A minibinder against bacteriochlorophyll 4-vinyl reductase

The target came from an alphaproteobacterial bacteriochlorophyll 4-vinyl reductase and had this sequence: MYANEALAPRDVTVVAAPPTGRIGPNAVTRMAEALTAHGGSGLTASIFAHAGLARYLATPPEAMVDETEVARLHLTVAARLQRHDGVAVARDAGRRTADYLLARRIPRAAQWLLRQLPRRTAAGIMARAIAGHAWTFAGSGRFNHVFDPADRRTLWLNIIDSPLCRDPEMPAPACDYFAATFEGVFGAILGPTTRVVEIECSASGAPACRFRVRW

The starting binder, 73 residues long, was: MSRRNYSPEELRRRLKRGEDPLVLLVNMEDGESPEELEEIREILREKLEDQRPDLVEAFDRAMEKYMRERRRR

In silico complex, binder last:
């Protein structure tokens, strides 16, 4: 299976009525928290100023955020930090996002129930639940999921035309952000051996951002 | 993720359209009144009993544990 360098995934919504083009505030607020934990409020202020988003430090967003603003923030982190640091910050922001979702958005009864189910069944339920909210983190992109046909302990998560990965010249820490967010959420229900790794990224020319969940 | 608050009426409508009761449970918000939460539990249980009776015991244990812990707060 060779990557097809000449072809990008087809965007099903290019001509249709525009999607909202927005992403939930966690992608901004948890990034600010992660930056501050990494290098202090001065670093956070510098990054947000370069992204044109200083207002979000004074007044953190409470509603959905324009996806282009979120993309600009995550790309600014990638551009201004050394790669190792950018990856670490993005992953910390993703873990913080997962923690928020588990504490505030996903009912504990659901979490307890899923932990009692066979892991493959629980993973499928969680994946379908995430898919119902996909436009909140994929913006104008699309999300799907599929179990690996050969490995019963592997689930694939795909983000097609992710607004955070549309710059083909910048490997985006946004993919590390998503990988860590998915790892936190799936890990809470599938157990501590769960790992989520991005195998392909559309910013690097792949048809989609593809994340492998293994438990 | 955006908040999703399914009133019992909305939950019934979604289930009638074929949505999965366990997926709906995952997507619900905590914070309903005890009376509303009990109604939601019964609605979900009824549908689950119809579609996946093998999961009803696990559902009952999870909901009982959740409601007990919620009362302690």
């Amino acid at each position: 299976m060779y990557a097809n360098e000449a072809l990008a995934p087809r965007d099903v919504t290019v001509v249709a009525a525009p999607p909202t083009g927005r992403i939930g505030p966690n992608a901004v607020t948890r990034m600010a928290e992660a930056l501050t934990a990494h290098g202090g409020s001065g670093l956070t202020a510098s990054i947000f100023a370069h992204a044109g988003l200083a207002r979000y430090l004074a007044t953190p967003p409470e509603a959905m955020v324009d996806e282009t603003e979120v993309a600009r923030l995550h790309l600014t982190v990638a551009a201004r930090l050394q790669r190792h640091d950018g990856v670490a910050v993005a992953r910390d922001a993703g873990r913080r996002t997962a923690d928020y979702l588990l504490a505030r958005r996903i009912p504990r009864a659901a979490q307890w129930l899923l932990r009692q189910l066979p892991r493959r069944t629980a993973a499928g339920i969680m994946a379908r639940a995430i898919a119902g909210h996909a436009w909140t983190f994929a913006g104008s992109g699309r999300f799907n999921h599929v179990f690996d046909p050969a490995d019963r302990r592997t689930l694939w998560l795909n983000i097609i035309d992710s607004p955070l990965c549309r710059d083909p010249e910048m490997p985006a820490p946004a993919c590390d952000y998503f990988a860590a967010t998915f790892e936190g959420v799936f890990g809470a229900i599938l157990g501590p051996t769960t790992r989520v790794v991005e195998i392909e990224c559309s910013a690097s020319g792949a048809p989609a951002c593809r994340f492998r969940v293994r438990w | 993720m955006s908040r999703r608050n399914y009133s019992p009426e909305e939950l019934r409508r979604r289930l009638k359209r074929g949505e999965d009761p366990l997926v709906l449970l995952v997507n619900m918000e905590d914070g309903e009144s005890p009376e509303e939460l009990e109604e939601i539990r019964e609605i979900l249980r009824e549908k689950l009993e119809d579609q996946r009776p093998d999961l009803v015991e696990a559902f009952d244990r999870a909901m009982e544990k959740y409601m007990r812990e919620r009362r302690r707060r």

The site was largely helical, running from target R105 to H133. Binder helix 2 lay against target A110, I125, M126 and A129, and helix 4 against A109, W112, L113 and L117. Around these nonpolar contacts, binder D20 and E29 formed salt bridges with target R128 and R105, and binder R4 and N27 hydrogen-bonded to target H133.

All the structures and outcomes here came from computation, with nothing measured at the bench. Each design was compared with the best so far, which we will call the reference.

We began with L to I at position 25, and the design ranked far worse. The leucine, in helix 2, had rested against target A110; with isoleucine, the binder could not be placed reliably. Isoleucine branches closer to the backbone, so shape may have mattered here as well as hydrophobicity.

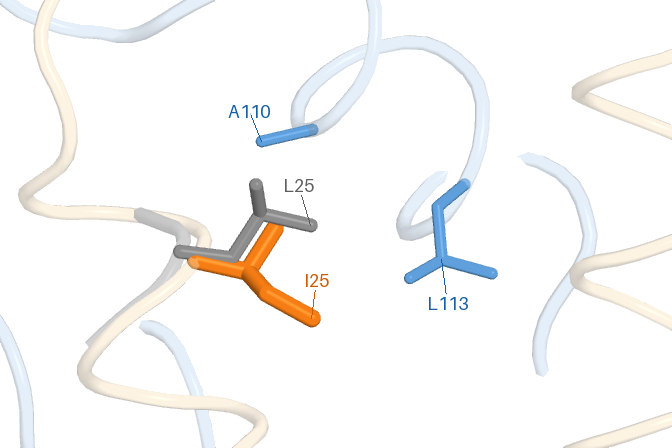
L to I at position 25 near target A110 and L113, with the old side chain gray, the new one orange and target residues blue. In every panel, a dashed line is a polar contact in that particular model; some don't hold up in repeat predictions, and the text doesn't count them.

Y to G at position 66 ranked better. In helix 4, the tyrosine had leaned on target R108 and A109, whereas glycine only grazed A109. Elsewhere, binder V26 gained contact with target L114. Removing the ring may have let the binder settle more comfortably. This design became the reference.

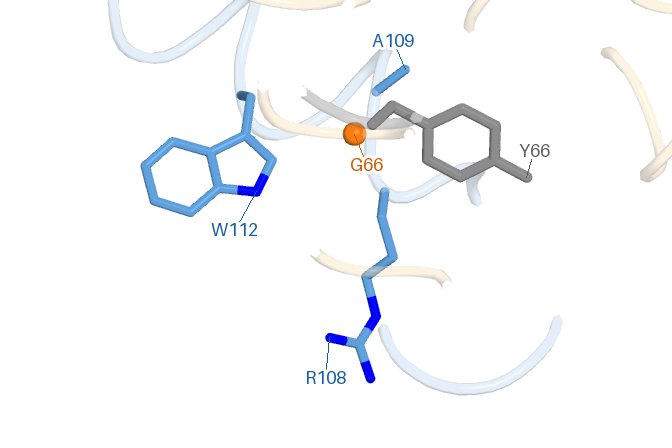
Y to G at position 66, with target R108, A109 and W112.

The next design combined R to L at position 3, R to V at position 4 and G to Y at position 66, and it ranked worse. Neither loop arginine had a steady contact in the reference. L3 now reached target I106 and H133, V4 met H133 and W135, and Y66 touched A109 and W112. But the binder shifted, and its V23 and V26 lost target I125 and L114, respectively. The new contacts apparently did not make up for that.

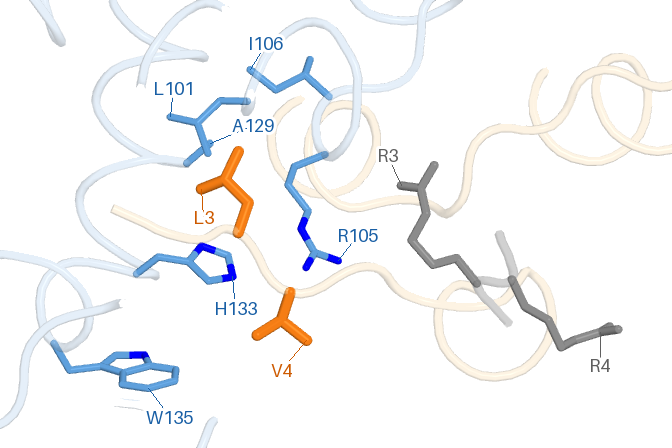
R to L at position 3 and R to V at position 4, with the old binder overlaid on the new pose, near target I106, H133 and W135.

V to I at position 23, with E to Q at position 29, also ranked worse. In helix 2, isoleucine kept target R128 and A129 but lost I125. In the following loop, neutral glutamine gave up the salt bridge and merely brushed target R104 and R105. Either loss could have been responsible.

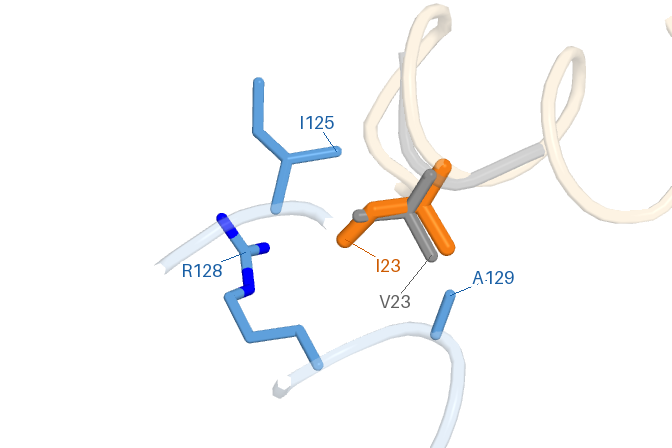
V to I at position 23, with target I125, R128 and A129.

With A to V at position 62, the ranking was worse. This helix 4 alanine had sat against target W112 and L113. Valine kept both and added A109, but the binder moved, suggesting that there was little room for a larger side chain.

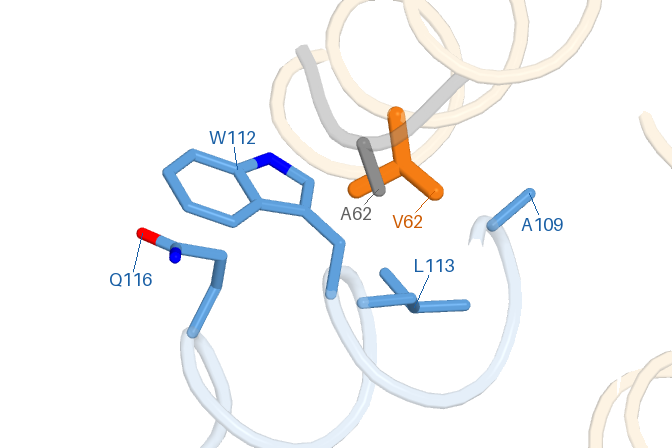
A to V at position 62, with target A109, W112, L113 and Q116.

L to G at position 25 ranked far worse, leaving no dependable model of the complex. Glycine removed the side chain that had covered target A110, and it also tends to loosen helices. Together with the isoleucine result, this suggested a need for leucine's particular shape.

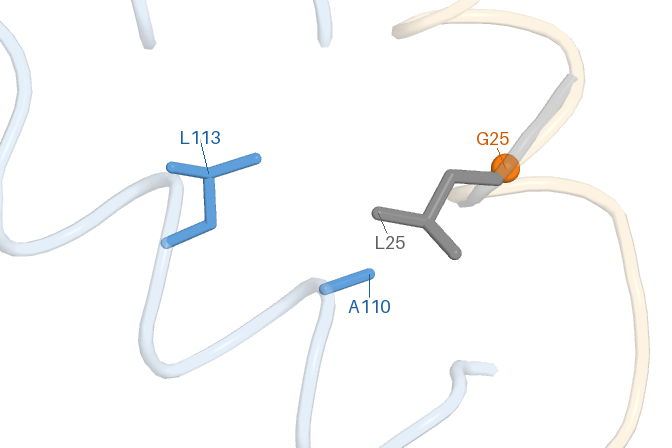
L to G at position 25, with target A110 and L113.

Three mutations then came together: L to Y at position 22, M to A at position 63 and E to Q at position 69. The design ranked far worse, and its placement was uncertain. Binder L22 had met target I125, M63 had met A109, and E69 had skimmed R108. A bulky ring might have crowded helix 2, or alanine left a gap beneath helix 4, but the effects could not be separated.

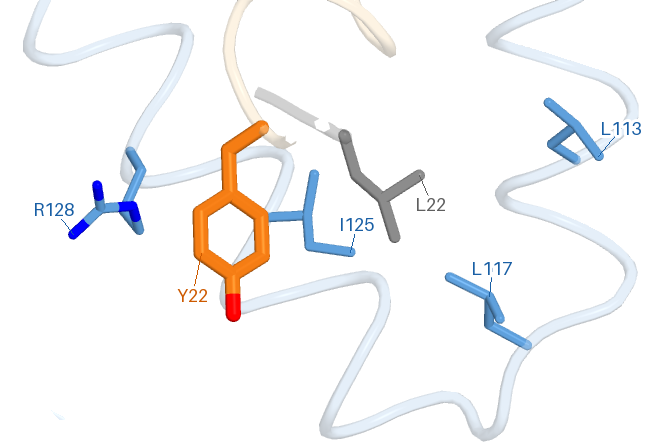
L to Y at position 22, with target L113, L117, I125 and R128.

S to I at position 2, M to V at position 28 and D to E at position 30 together ranked better. All were in loops. I2 made a faint new contact with target R105, and V28 stayed as lightly against R105 and P107 as methionine had. E30 reached P107, where the shorter aspartate had no steady contact. That extra reach may have helped, though it was never tested alone. All three were carried into the new reference, in which binder R3 hydrogen-bonded to target H133.

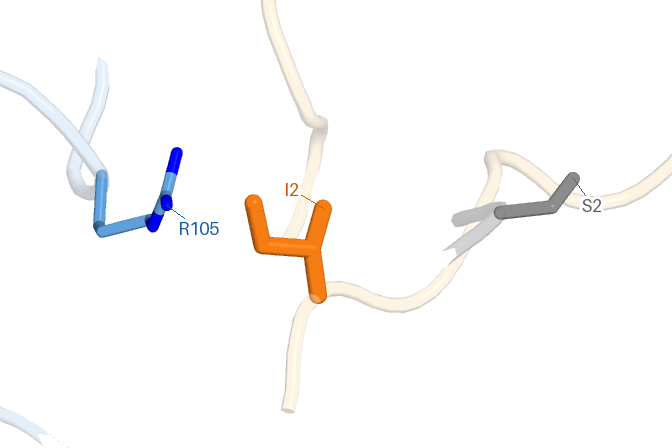
S to I at position 2 near target R105, with the old binder overlaid on the new pose.

A design with R to L at position 3, V to M at position 26 and N to E at position 27 ranked worse. L3 left target H133 for R105. In helix 2, M26 added target I106 and L114 to the valine's contacts with M126 and A129, while E27 still touched H133 but no longer hydrogen-bonded to it. Losing the bonds to this histidine may have outweighed the wider nonpolar contact.

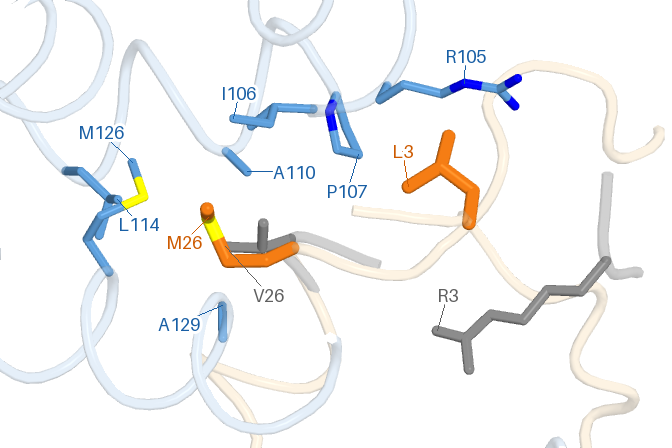
V to M at position 26 and R to L at position 3, with the old binder overlaid on the new pose, near target R105, I106, L114, M126 and A129.

On its own, R to L at position 3 ranked worse. Leucine lay against target I106 and H133, and binder M1 and I2 picked up target L101 and T136. Leucine's side chain cannot hydrogen-bond, however, so the arginine's polar link to H133 was probably worth more than these additions.

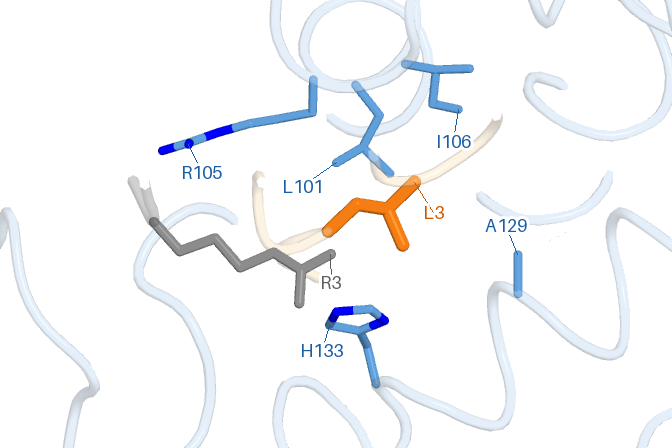
R to L at position 3, with the old binder overlaid on the new pose, near target L101, I106 and H133.

Combining R to L at position 3, V to M at position 26 and A to V at position 62 gave a design that ranked far worse. No trustworthy pose emerged. The mutations removed a hydrogen-bond donor for target H133 and added bulk on both helices, facing target A129 and W112, and these costs may have accumulated.

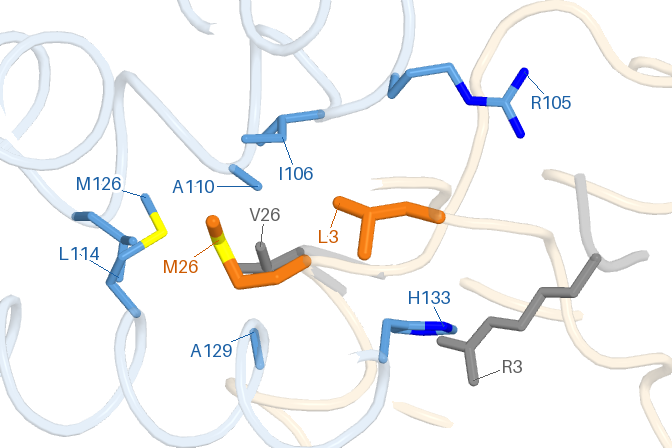
V to M at position 26 and R to L at position 3, with target I106, M126, A129 and H133.

A to V at position 62, now alone on the current reference, ranked far worse. Valine touched the same target residues as alanine, A109, W112 and L113, but binder K65 lost W112. As before, the extra bulk seemed to disturb the seating of helix 4.

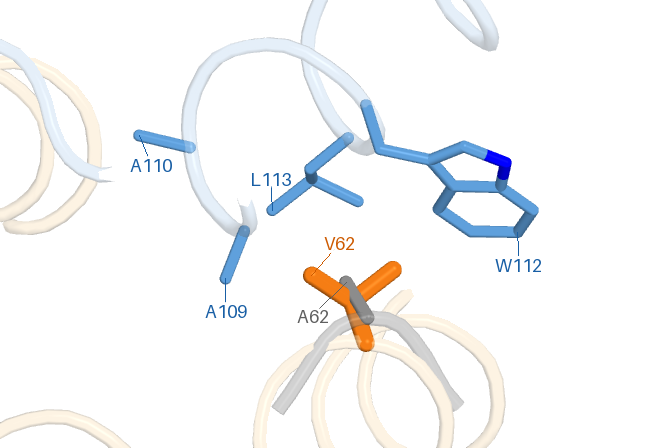
A to V at position 62, with target A109, A110, W112 and L113.

L to F at position 55, paired with K to R at position 65, ranked better. Both lay in helix 4. Leucine had reached only target L117, whereas phenylalanine spread across L117, P118 and T121. Arginine stayed against target W112, and binder F59 gained target L113. The broader aromatic contact was a plausible cause, although arginine's flat, charged group also suits a tryptophan ring. The reference took on both mutations.

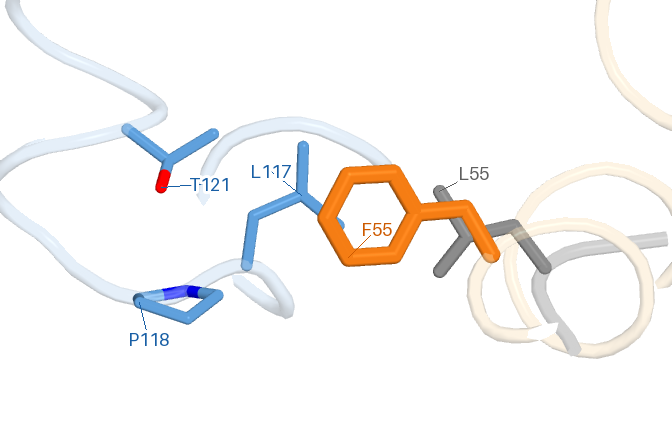
L to F at position 55, with target L117, P118 and T121.

Next came V to T at position 26, E to Q at position 29 and E to K at position 69, and the design ranked far worse. Its position on the target could not be settled. Threonine added a hydroxyl where valine had met nonpolar target M126 and A129, glutamine removed the charge paired with R105, and lysine put a positive charge where glutamate had been near R108. Any of these could have hurt.

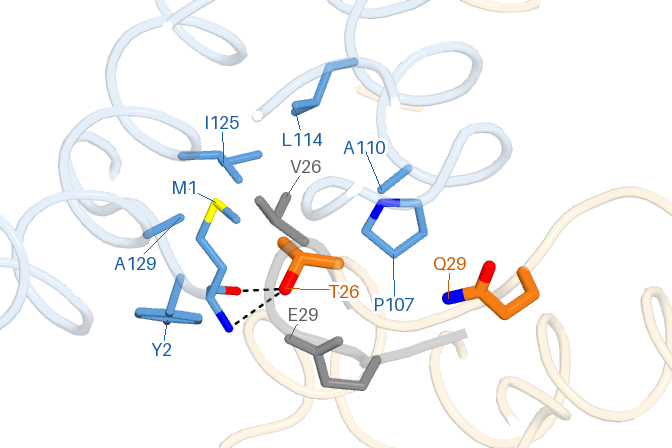
V to T at position 26 and E to Q at position 29, with target P107, A110, L114, I125 and A129.

G to Y at position 66 ranked far worse. The restored tyrosine made firmer contact with target A109, but binder M63 lost its own contact there. This fitted the earlier inference that the ring hindered the binder's fit.

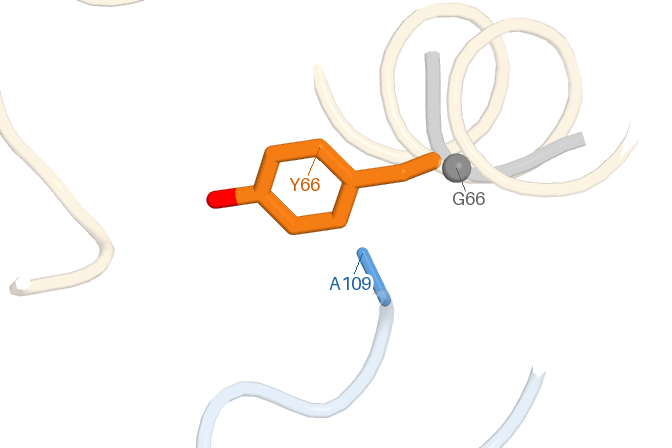
G to Y at position 66 near target A109, with the old binder overlaid on the new pose.

The combination of R to G at position 3, F to M at position 55 and A to L at position 62 ranked far worse, with no credible docking arrangement. It removed the side chain bonded to target H133 and the ring lying over L117, P118 and T121, and added bulk facing W112 and L113. Crowding would agree with the valine results, though leucine was not tested separately.

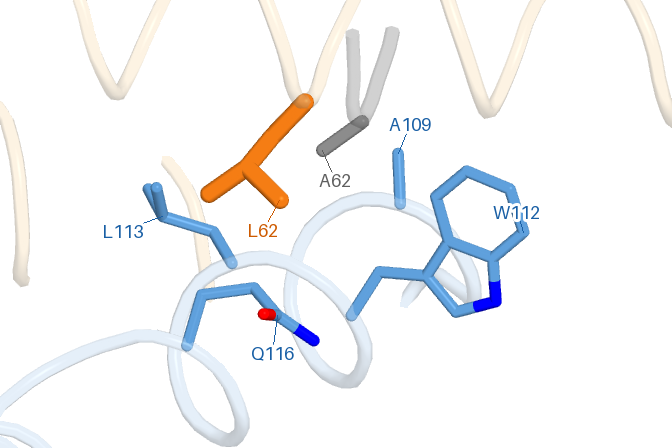
A to L at position 62, with target A109, W112, L113 and Q116.

N to E at position 27 ranked far worse. Glutamate touched target A129 and H133 but lost the asparagine's hydrogen bond to H133, and binder M1 lost target M64. The asparagine's shorter, neutral amide probably suited the histidine better. The contacts did not explain why the drop was larger than when this mutation had come with two others.

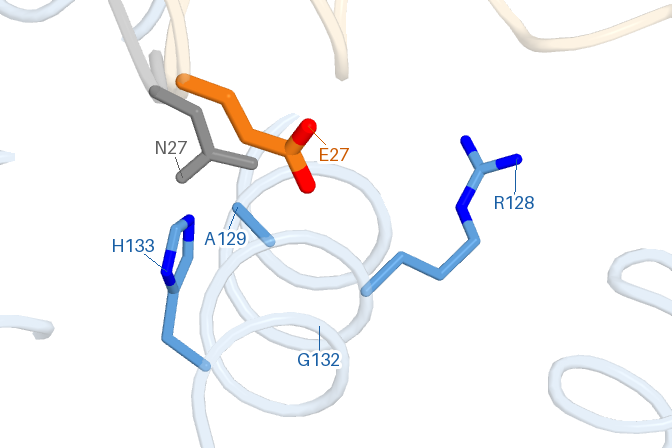
N to E at position 27, with target R128, A129, G132 and H133.

The best design overall carried I2, V28, E30, F55, R65 and G66. It ranked far better than the start, and its interface was predicted with confidence. Its sequence was: MIRRNYSPEELRRRLKRGEDPLVLLVNVEEGESPEELEEIREILREKLEDQRPDFVEAFDRAMERGMRERRRR

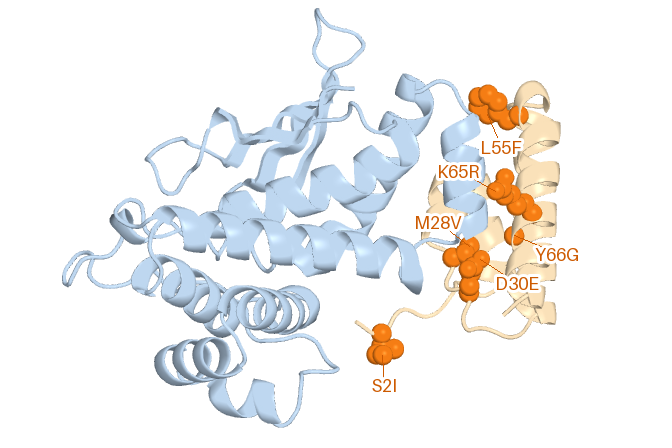
The final complex, with the target pale blue, the binder pale orange and the side chains that differ from the start as orange spheres.

So what did this target want? The predictions favored a closely fitted nonpolar core. On binder helix 2, that meant leucine at 25 against target A110, with L22, V23 and V26 covering target I125, M126 and A129, although those three were changed only in combinations. On helix 4, they favored alanine at 62 and glycine over tyrosine at 66. As a pair, they favored phenylalanine at 55 over target L117, P118 and T121 and arginine at 65 beside target W112.

Around that core, the predictions favored binder R3 and N27 as hydrogen-bond partners for target H133, and the best design kept acidic D20 and E29 opposite target R128 and R105. The things to avoid were added bulk at 62 or 66, reshaping L25, and trading the hydrogen bonds to H133 for extra nonpolar contact.